# Mutating a minibinder against CheW

The target was the chemotaxis protein CheW from Cyanophyceae. CheW proteins couple chemoreceptors to the kinase CheA.

Target sequence: MLMLLFHVGDNLYALDSSQVVEVIAMVALRKIYHVPEYVAGFFNYHGTIVPVIDLCNLIGGITCRPRFSTRIVMVNYTAEDGRQTRLGLMAERVTETLTRPDIDSKNAPVASNVSYLGEMFMDELGIIQLIHWEHLITEAQHASLLAGGSIETNGARSN

Starting minibinder, 64 residues: GITWEDVEKKLGKDKAKKYRGLFKFSKNIMKNSKEARNEIVLLFAEELPELTEEEIKEVFKLFD

Modelled complex:
């Protein structure tokens, strides 16, 4: 599988590049303030407004830093009714790809109690975790209550 | 109320197809927040001048 690599904090993640339209540099976004924090904003992409999801915020609870290697990964998102829409995924250090023929997201079961977390595997770059990015939105609705919001479910953190 | 066929007539089929998924996505992220709904309706009204704000509100009702 050809994968696109990105970072959330010190952790290395990968997503399947087969549904990536392109990777673009950061652009100005129209911010909407009363939506979940992981919604970075909206912008006009080739005549159509599209939402941008901040993967650093969604996965790690901390907004992407505005660095040169911070990019927007344009993907086709498939809704539950099978219709597709275009999304932007904002992530840090989006500079590398990796090919692993031994990793196949089509045959891999969802491996955890979090639907977007996939297989972990070892590489020369370190431990990498595959992300089922198409499941991220559902988990983000729940995760923003746990990761980025009030945090006063302190007792919710498992030991 | 408005139907998806009405939306297709106003936007054209190609533009309507591009926006159908976005309406559904935006419905999910606005949840029950009145403030989020108001901001998103204004965003759509700016980008879709073929529809009024009231029509945009009705279109969102098509997506549960």
């Amino acid at each position: 599988m050809l994968m696109l690599l990105f970072h959330v904090g010190d952790n290395l993640y990968a997503l399947d590049s087969s549904q990536v339209v392109e990777v673009i540099a950061m652009v100005a976004l129209r911010k909407i303030y009363h939506v979940p924090e992981y919604v970075a904003g909206f912008f006009n992409y080739h005549g159509t407004i599209v939402p941008v999801i901040d993967l650093c915020n969604l996965i790690g609870g901390i907004t992407c830093r505005p660095r040169f290697s911070t990019r927007i990964v344009m993907v086709n998102y498939t809704a539950e009714d099978g219709r597709q829409t275009r999304l932007g995924l904002m992530a840090e250090r989006v500079t590398e790809t990796l090919t692993r023929p031994d990793i196949d997201s089509k045959n891999a079961p969802v491996a955890s109690n979090v639907s977007y977390l996939g297989e972990m595997f070892m590489d020369e770059l370190g431990i990498i975790q595959l992300i089922h990015w198409e499941h991220l939105i559902t988990e983000a609705q729940h995760a923003s209550l746990l990761a980025g919001g009030s945090i006063e479910t302190n007792g919710a953190r498992s030991n | 109320g408005i139907t998806w066929e009405d939306v297709e007539k106003k936007l054209g089929k190609d533009k309507a197809k591009k926006y159908r998924g976005l309406f559904k996505f935006s419905k999910n992220i606005m949840k029950n927040s009145k403030e989020a709904r108001n901001e998103i309706v204004l965003l759509f009204a700016e980008e879709l001048p073929e529809l009024t704000e009231e029509e945009i509100k009705e279109v969102f009702k098509l997506f549960d």

The site centred on hydrophobic strand residues of CheW, including F42, I49, P51, I53 and L87. It was bordered by R83 and by a loop carrying R30, I32 and H34. The binder's helix 2 laid Y19, L22 and F25 against the strands, while helix 3 met the loop and placed L43 on the hydrophobic patch.

All structures and outcomes here were computationally predicted, and none was tested experimentally. Each mutant was made from, and compared with, the best design so far, called the reference. Residues belong to the binder unless assigned to CheW or the target.

## 1. L22F/E35L

L22F/E35L was predicted to weaken binding greatly, so the starting design remained the reference. L22 in helix 2 had rested on target I49 and P51, and E35 in helix 3 on target H34. The mutant could not be placed reliably. Phenylalanine may have been too bulky for the leucine's space, though losing a polar neighbour of the histidine could also have mattered.

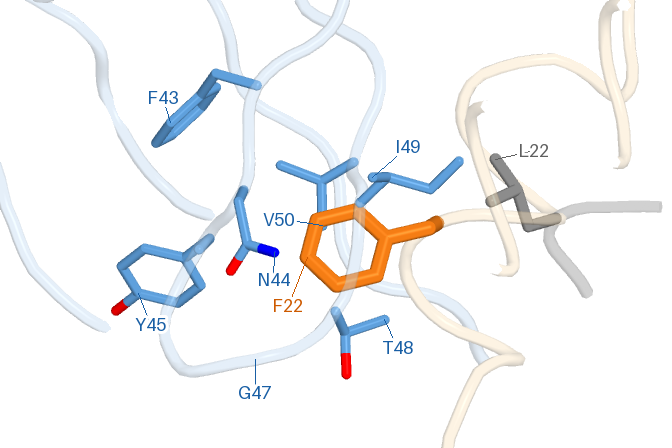
L22F overlaid on the reference pose near target N44, T48 and I49, with the old side chain gray, the new one orange and target residues blue. The close-ups each come from a single predicted structure, whose polar contacts are dashed; the text goes by what most predictions agree on, which may be fewer bonds.

## 2. Y19N/F25L/E39D

With Y19N/F25L/E39D, the modelled interaction got much weaker. Y19 had hydrogen-bonded to the backbone of target I49, F25 had covered target P51, I53 and L87, and E39 had bonded to the backbone of target Y33. No dependable binding mode emerged. Each replacement was smaller, suggesting a loss of reach and buried surface.

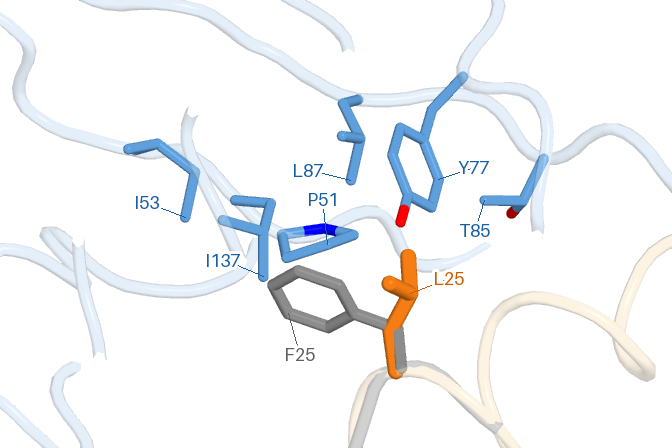
F25L superimposed on the reference pose beside target P51, I53 and L87.

## 3. S33N/L43T

S33N/L43T was predicted to diminish binding sharply. The loop residue S33 had only grazed target H34, whereas L43 had pressed against target R30, F42 and I49. A short, polar threonine would cover that largely greasy patch poorly, making it the likelier cause, but the mutant's placement was too uncertain to tell.

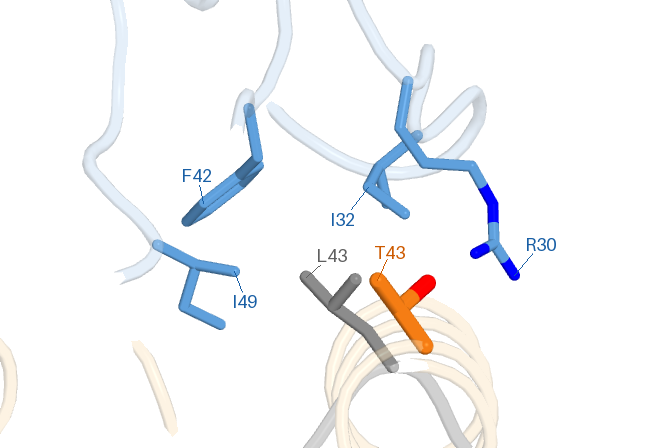
L43T laid onto the reference pose among target R30, I32, F42 and I49.

## 4. N28K/V41T/V59I

The modelled interaction got much stronger with N28K/V41T/V59I, which became the reference. In helix 2, N28 had scarcely reached target Q141, but the longer lysine lay against it. F25 gained contact with target Y77, and backbone hydrogen bonds linked G21 to target T85 and F25 to target Q141.

Helix 2 thus appeared better seated. Positions 41 and 59, in helices 3 and 4, had no lasting target contact, but they may have adjusted the binder's own packing, so K28 could not take sole credit.

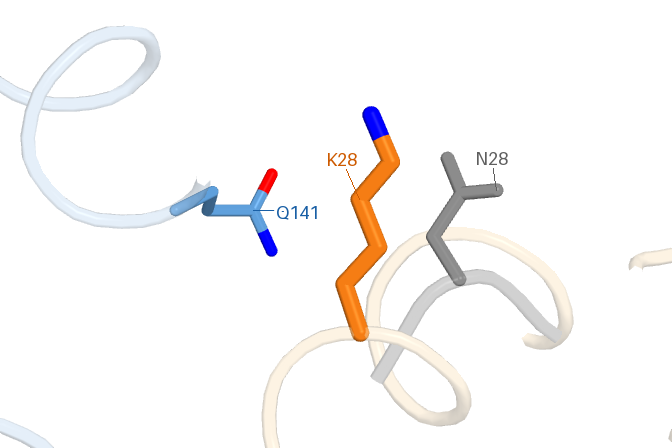
N28K beside target Q141.

## 5. K17E/K24R

K17E/K24R was predicted to boost binding, and both mutations joined the reference. These helix 2 positions faced the site's charged rim. K17 had lacked a steady partner, whereas E17 formed a salt bridge with target R83. R24 kept the lysine's salt bridge to target D81 and also lay against that residue, plausibly helped by its broad guanidinium group. Either mutation, or both, could have supplied the gain.

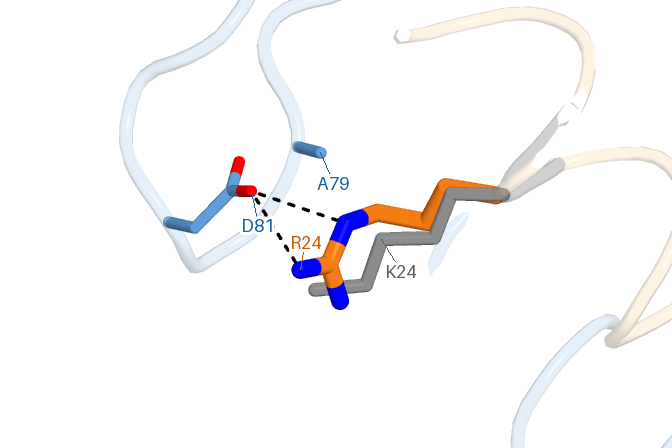
K24R near target A79 and D81.

## 6. Y19Q/R20D/S33D

Y19Q/R20D/S33D made the modelled interaction weaker and was dropped. D20 turned a like-charge pairing with target R83 into a salt bridge, but the bridges from E17 to target R83 and R24 to target D81 disappeared. Q19 kept the backbone hydrogen bond to target I49 without the tyrosine's packing there, and D33 remained peripheral. Improving one charge pair seemed to have come at its neighbours' expense.

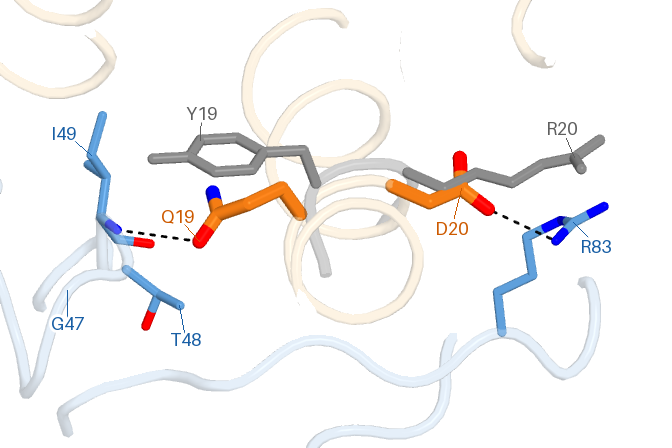
Y19Q and R20D with target T48, I49 and R83.

## 7. D14E/K15R/M30S

D14E/K15R/M30S was predicted to weaken binding. None of these helix 2 positions consistently touched CheW before or after, so their own contacts offered no explanation. Elsewhere, L22 exchanged target I49 for T85, and G21 lost its hydrogen bond, hinting at an indirect effect on how the helix sat.

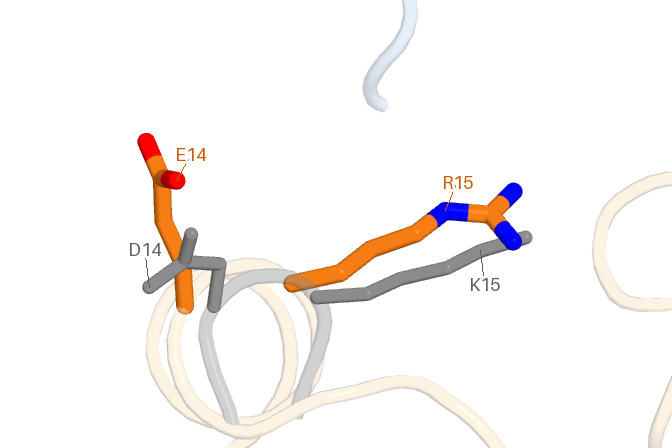
K15R and D14E, with no target residue close enough to draw.

## 8. K15R/M30S

With just K15R/M30S, the modelled interaction got far weaker than the reference's. R15 brushed target G47, and S30 had no steady partner. Again, G21 lost its bond to target T85 and L22 left target I49. Comparison with the previous mutant suggested that D14E had softened the damage, although the contacts did not show how.

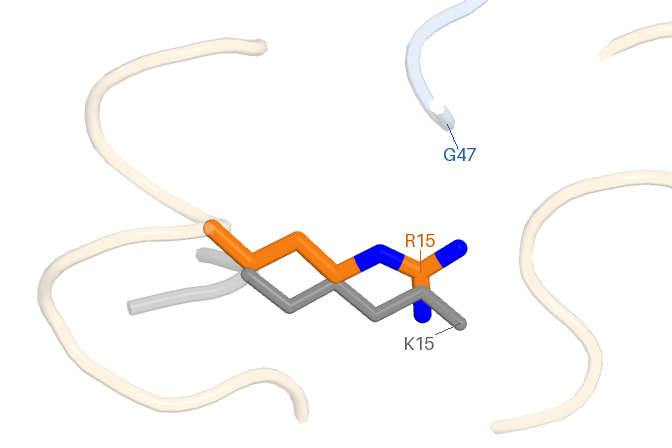
K15R next to target G47.

## 9. R20Q/E35S/L43I

R20Q/E35S/L43I was predicted to diminish binding substantially. Q20 hydrogen-bonded to target R83, but E17 lost its salt bridge there, as it had with D20. S35 still met target H34. I43 kept target I49 but traded F42 for the target's R30 and I32. Isoleucine branches closer to the backbone than leucine, so shape may have mattered as well as hydrophobicity.

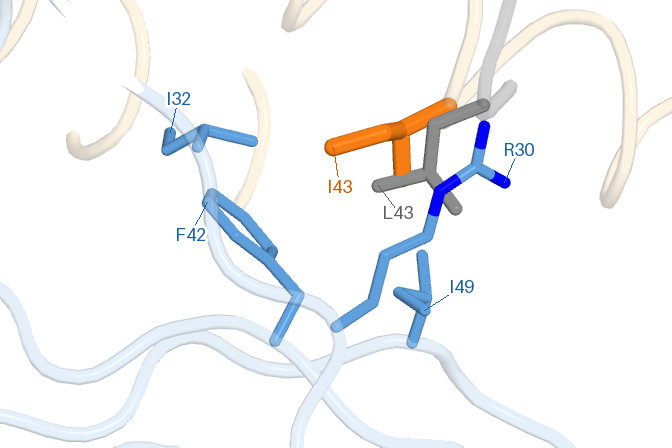
L43I among target R30, I32, F42 and I49.

## 10. K18T/K28Q/E39W

A much weaker modelled interaction followed K18T/K28Q/E39W. W39 still leaned on target I32 but lacked the glutamate's hydrogen bonds to target H34 and the Y33 backbone. Q28 hydrogen-bonded to target Q141 but gave up the salt bridge that K28 made with target E80. Position 18 stayed marginal, so the lost polar pairings were the more plausible cause.

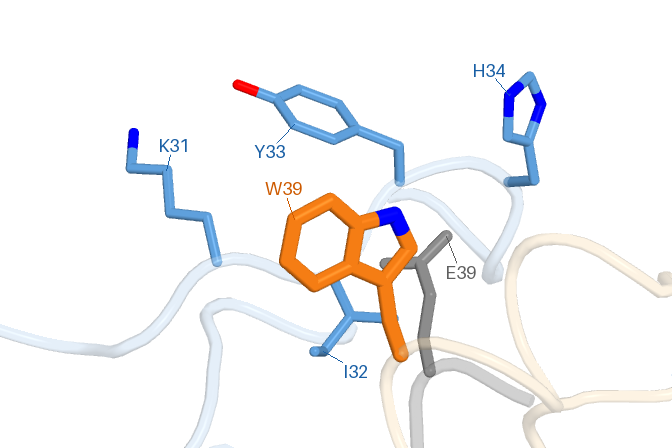
E39W beside target K31, I32, Y33 and H34.

## 11. E5K/L22T/A36T

E5K/L22T/A36T was predicted to weaken binding severely. The mutant had no trustworthy position on CheW. E5 in helix 1 had made no steady contact, while A36 had sat against target H34 and L22 against target I49 and P51. Threonine could have crowded the histidine at position 36 or offered too little nonpolar surface at position 22.

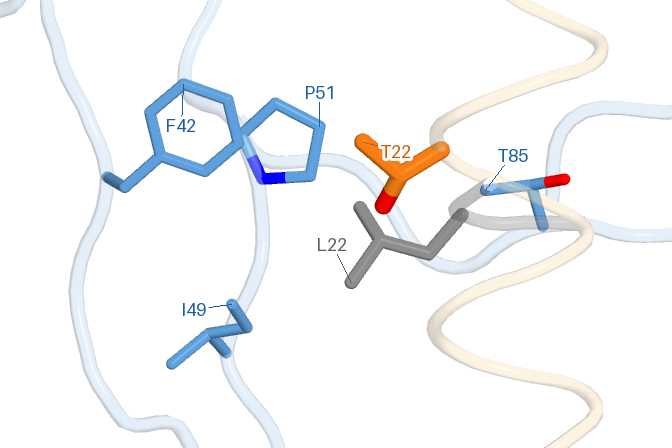
L22T overlaid on the reference pose near target F42, I49, P51 and T85.

## 12. G1S/D14E

G1S/D14E left the modelled interaction essentially unchanged, and the reference was kept. Neither the N-terminal residue nor position 14 engaged CheW in either form. Any benefit of D14E therefore seemed to depend on the accompanying mutations.

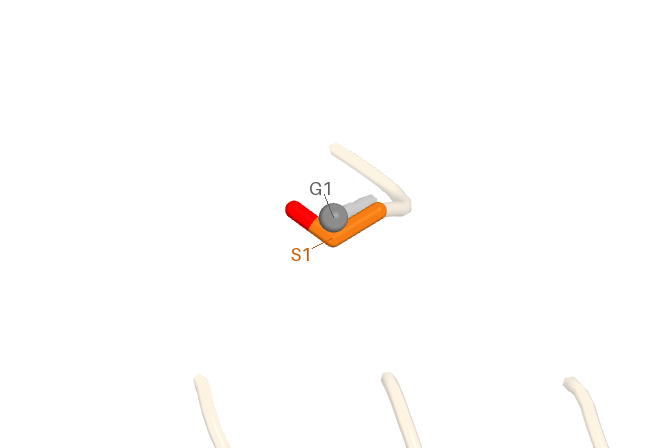
G1S, with no target residue within drawing distance.

## 13. S33M/L43P

For S33M/L43P, the modelled interaction got far weaker. S33 had been at the fringe, near target H34, but L43 had covered target F42 and I49. Proline lacks both leucine's reach and the backbone NH used in helical hydrogen bonding, so it may have distorted helix 3. No reliable complex was available to confirm this.

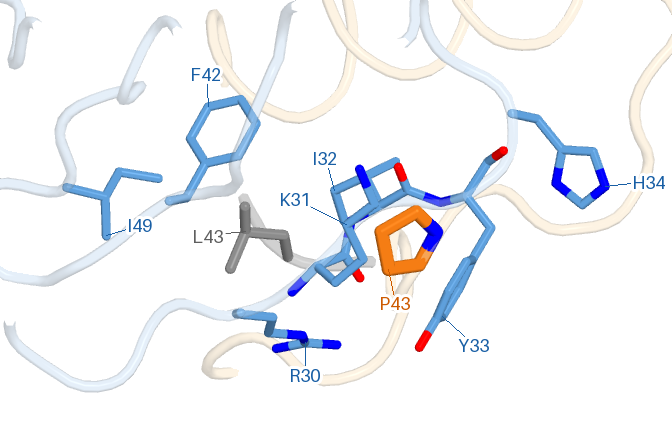
L43P superimposed on the reference pose near target R30, I32, F42 and I49.

## 14. K18E/G21D

K18E/G21D was predicted to diminish binding greatly. E18 formed a salt bridge with target R86, and D21 paired with target R83 and hydrogen-bonded to target T85. However, the binder shifted, and E17 and R24 lost their salt bridges. Glycine had probably let helix 2 approach CheW closely, leaving little room for a side chain, even one of complementary charge.

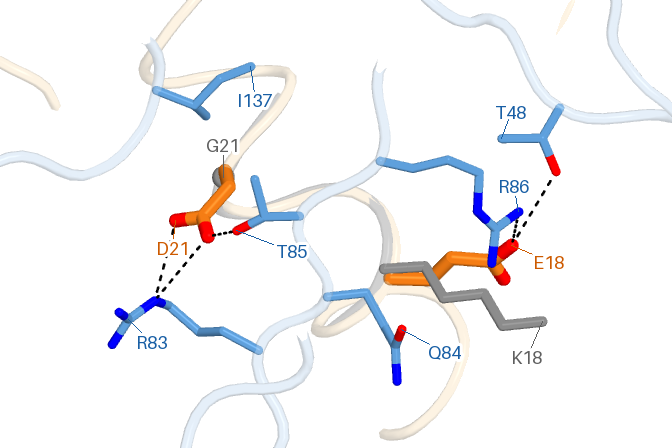
G21D and K18E near target R83, T85 and R86, with the old binder laid onto the new pose.

## 15. F25R/E47D

F25R/E47D made the modelled interaction much weaker. F25 had nestled among target P51, I53, Y77, L87, I137 and Q141, a mostly nonpolar pocket where burying a charge would be costly. E47 in helix 3 had hydrogen-bonded to target N44, which a shorter aspartate might not reach. Both explanations remained inferences, because the mutant did not dock convincingly.

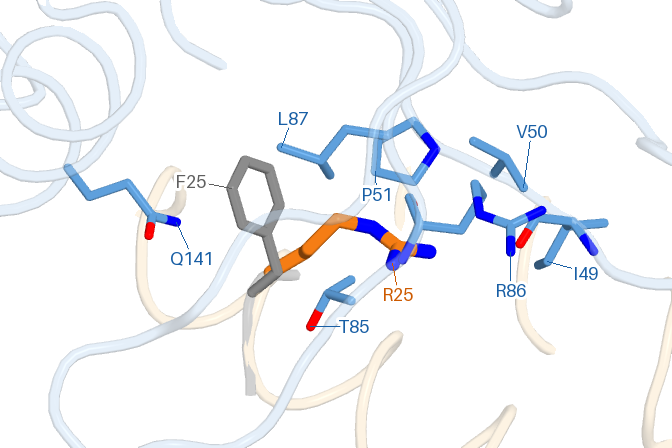
F25R laid onto the reference pose near target P51, L87 and Q141.

## 16. F25L/E47Q

F25L/E47Q was predicted to weaken binding by a wide margin. L25 stayed in the pocket but lost target I53 and Q141, while Q47 touched target I49 without bonding to target N44. Y19 and L22 also lost some packing. As with mutant 2, the result suggested that leucine could not replace the aromatic ring, though F25L was never tested alone.

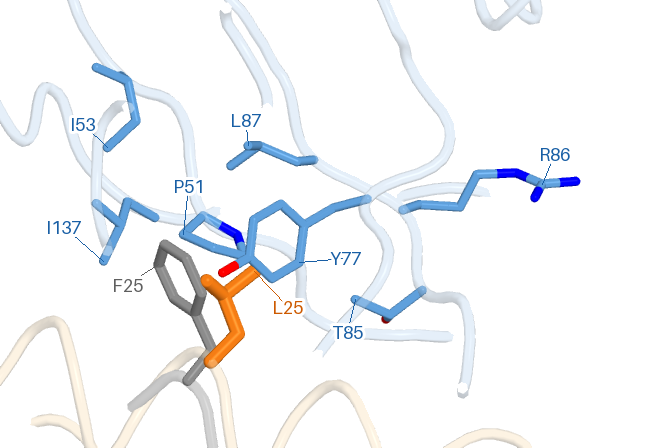
F25L among target P51, I53, Y77, L87 and I137.

## 17. I29V/L43R

The modelled interaction got far weaker with I29V/L43R. Both original residues had touched target F42, and neither replacement did. R43 bonded to the backbone of target K31 but sat near the like-charged target R30, while V29 met target V35 and A140. The binder moved, and Y19 and G21 lost their hydrogen bonds. Repulsion and poorer hydrophobic coverage may both have contributed.

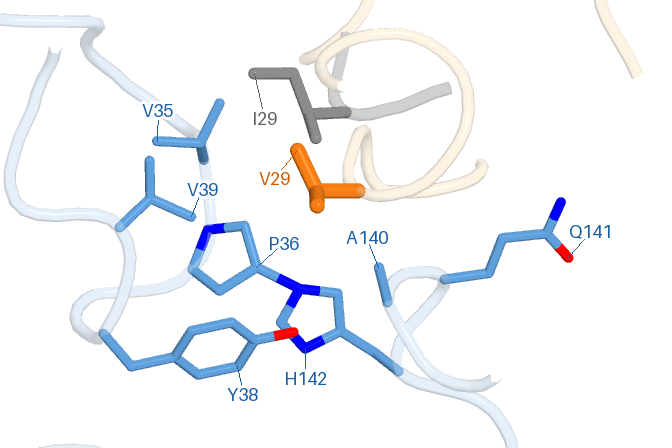
I29V near target V35, V39 and A140.

## 18. K18P/L42K

K18P/L42K was predicted to diminish binding steeply. P18 settled against target T48, which lysine had only skimmed, and position 42 in helix 3 still had no steady target contact. G21 lost its bond to target T85, and F25 lost target Y77. Proline may have distorted helix 2, or K42 may have unsettled the fold.

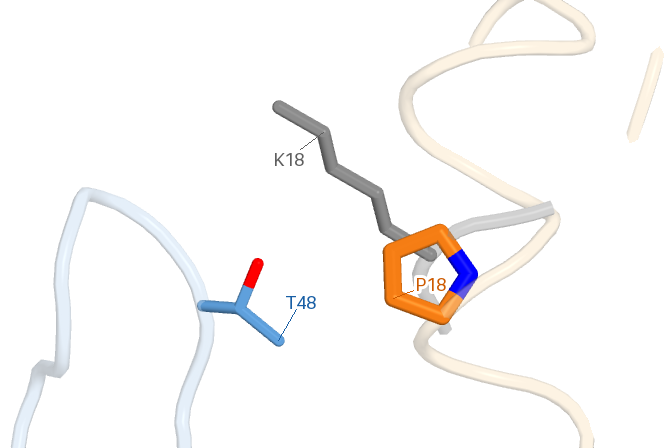
K18P beside target T48.

## 19. S33Y/E39R/E47W

With S33Y/E39R/E47W, the modelled interaction got much weaker. S33 had contributed little contact, but E39 had hydrogen-bonded to target Y33 and H34, and E47 to target N44. Arginine and tryptophan side chains are bulky and cannot accept hydrogen bonds as glutamate does, which may explain why no credible bound arrangement appeared.

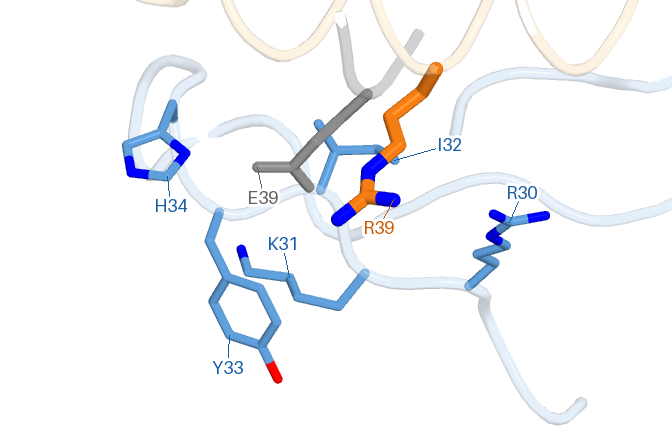
E39R overlaid on the reference pose beside target R30, I32, Y33 and H34.

## The best design

Mutant 5 was the best overall. It carried K17E/K24R/N28K/V41T/V59I, and its confidently modelled interaction was far stronger than the starting design's.

Final sequence: GITWEDVEKKLGKDKAEKYRGLFRFSKKIMKNSKEARNEITLLFAEELPELTEEEIKEIFKLFD

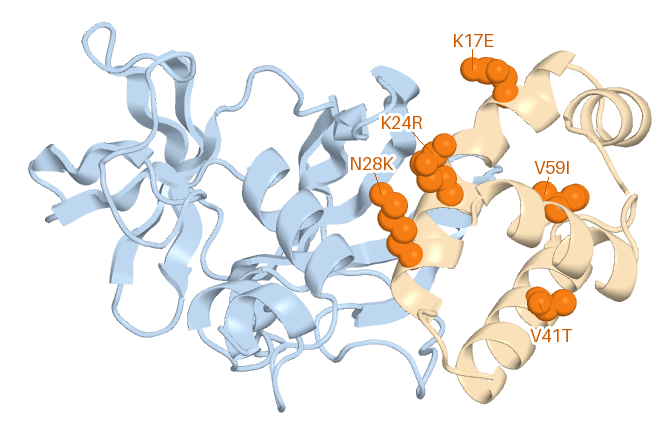
The final complex, with CheW pale blue, the binder pale orange and side chains that differ from the start as orange spheres.

## What CheW wants from a binder

Because mutations came in groups, preferences at single positions were inferred. At the centre, the predictions favored closely fitted hydrophobic side chains: aromatic F25 in the pocket around target P51, Y77 and L87, Y19 and L22 on target I49, and I29 and L43 on target F42. They also favored glycine at position 21, against target T85.

Around the rim, they favored long, charged side chains. On helix 2, E17 paired with target R83, R24 with target D81, and K28 with target E80. On helix 3, E39 and E47 supplied hydrogen bonds, while E46, never varied, paired with target R30.

The predictions argued against resizing the hydrophobic anchors or making them polar, putting proline in the contact helices, and assuming that residues outside the interface, such as K15 and M30, were free to change. Above all, they favored new salt bridges when these added to the existing contacts without displacing them.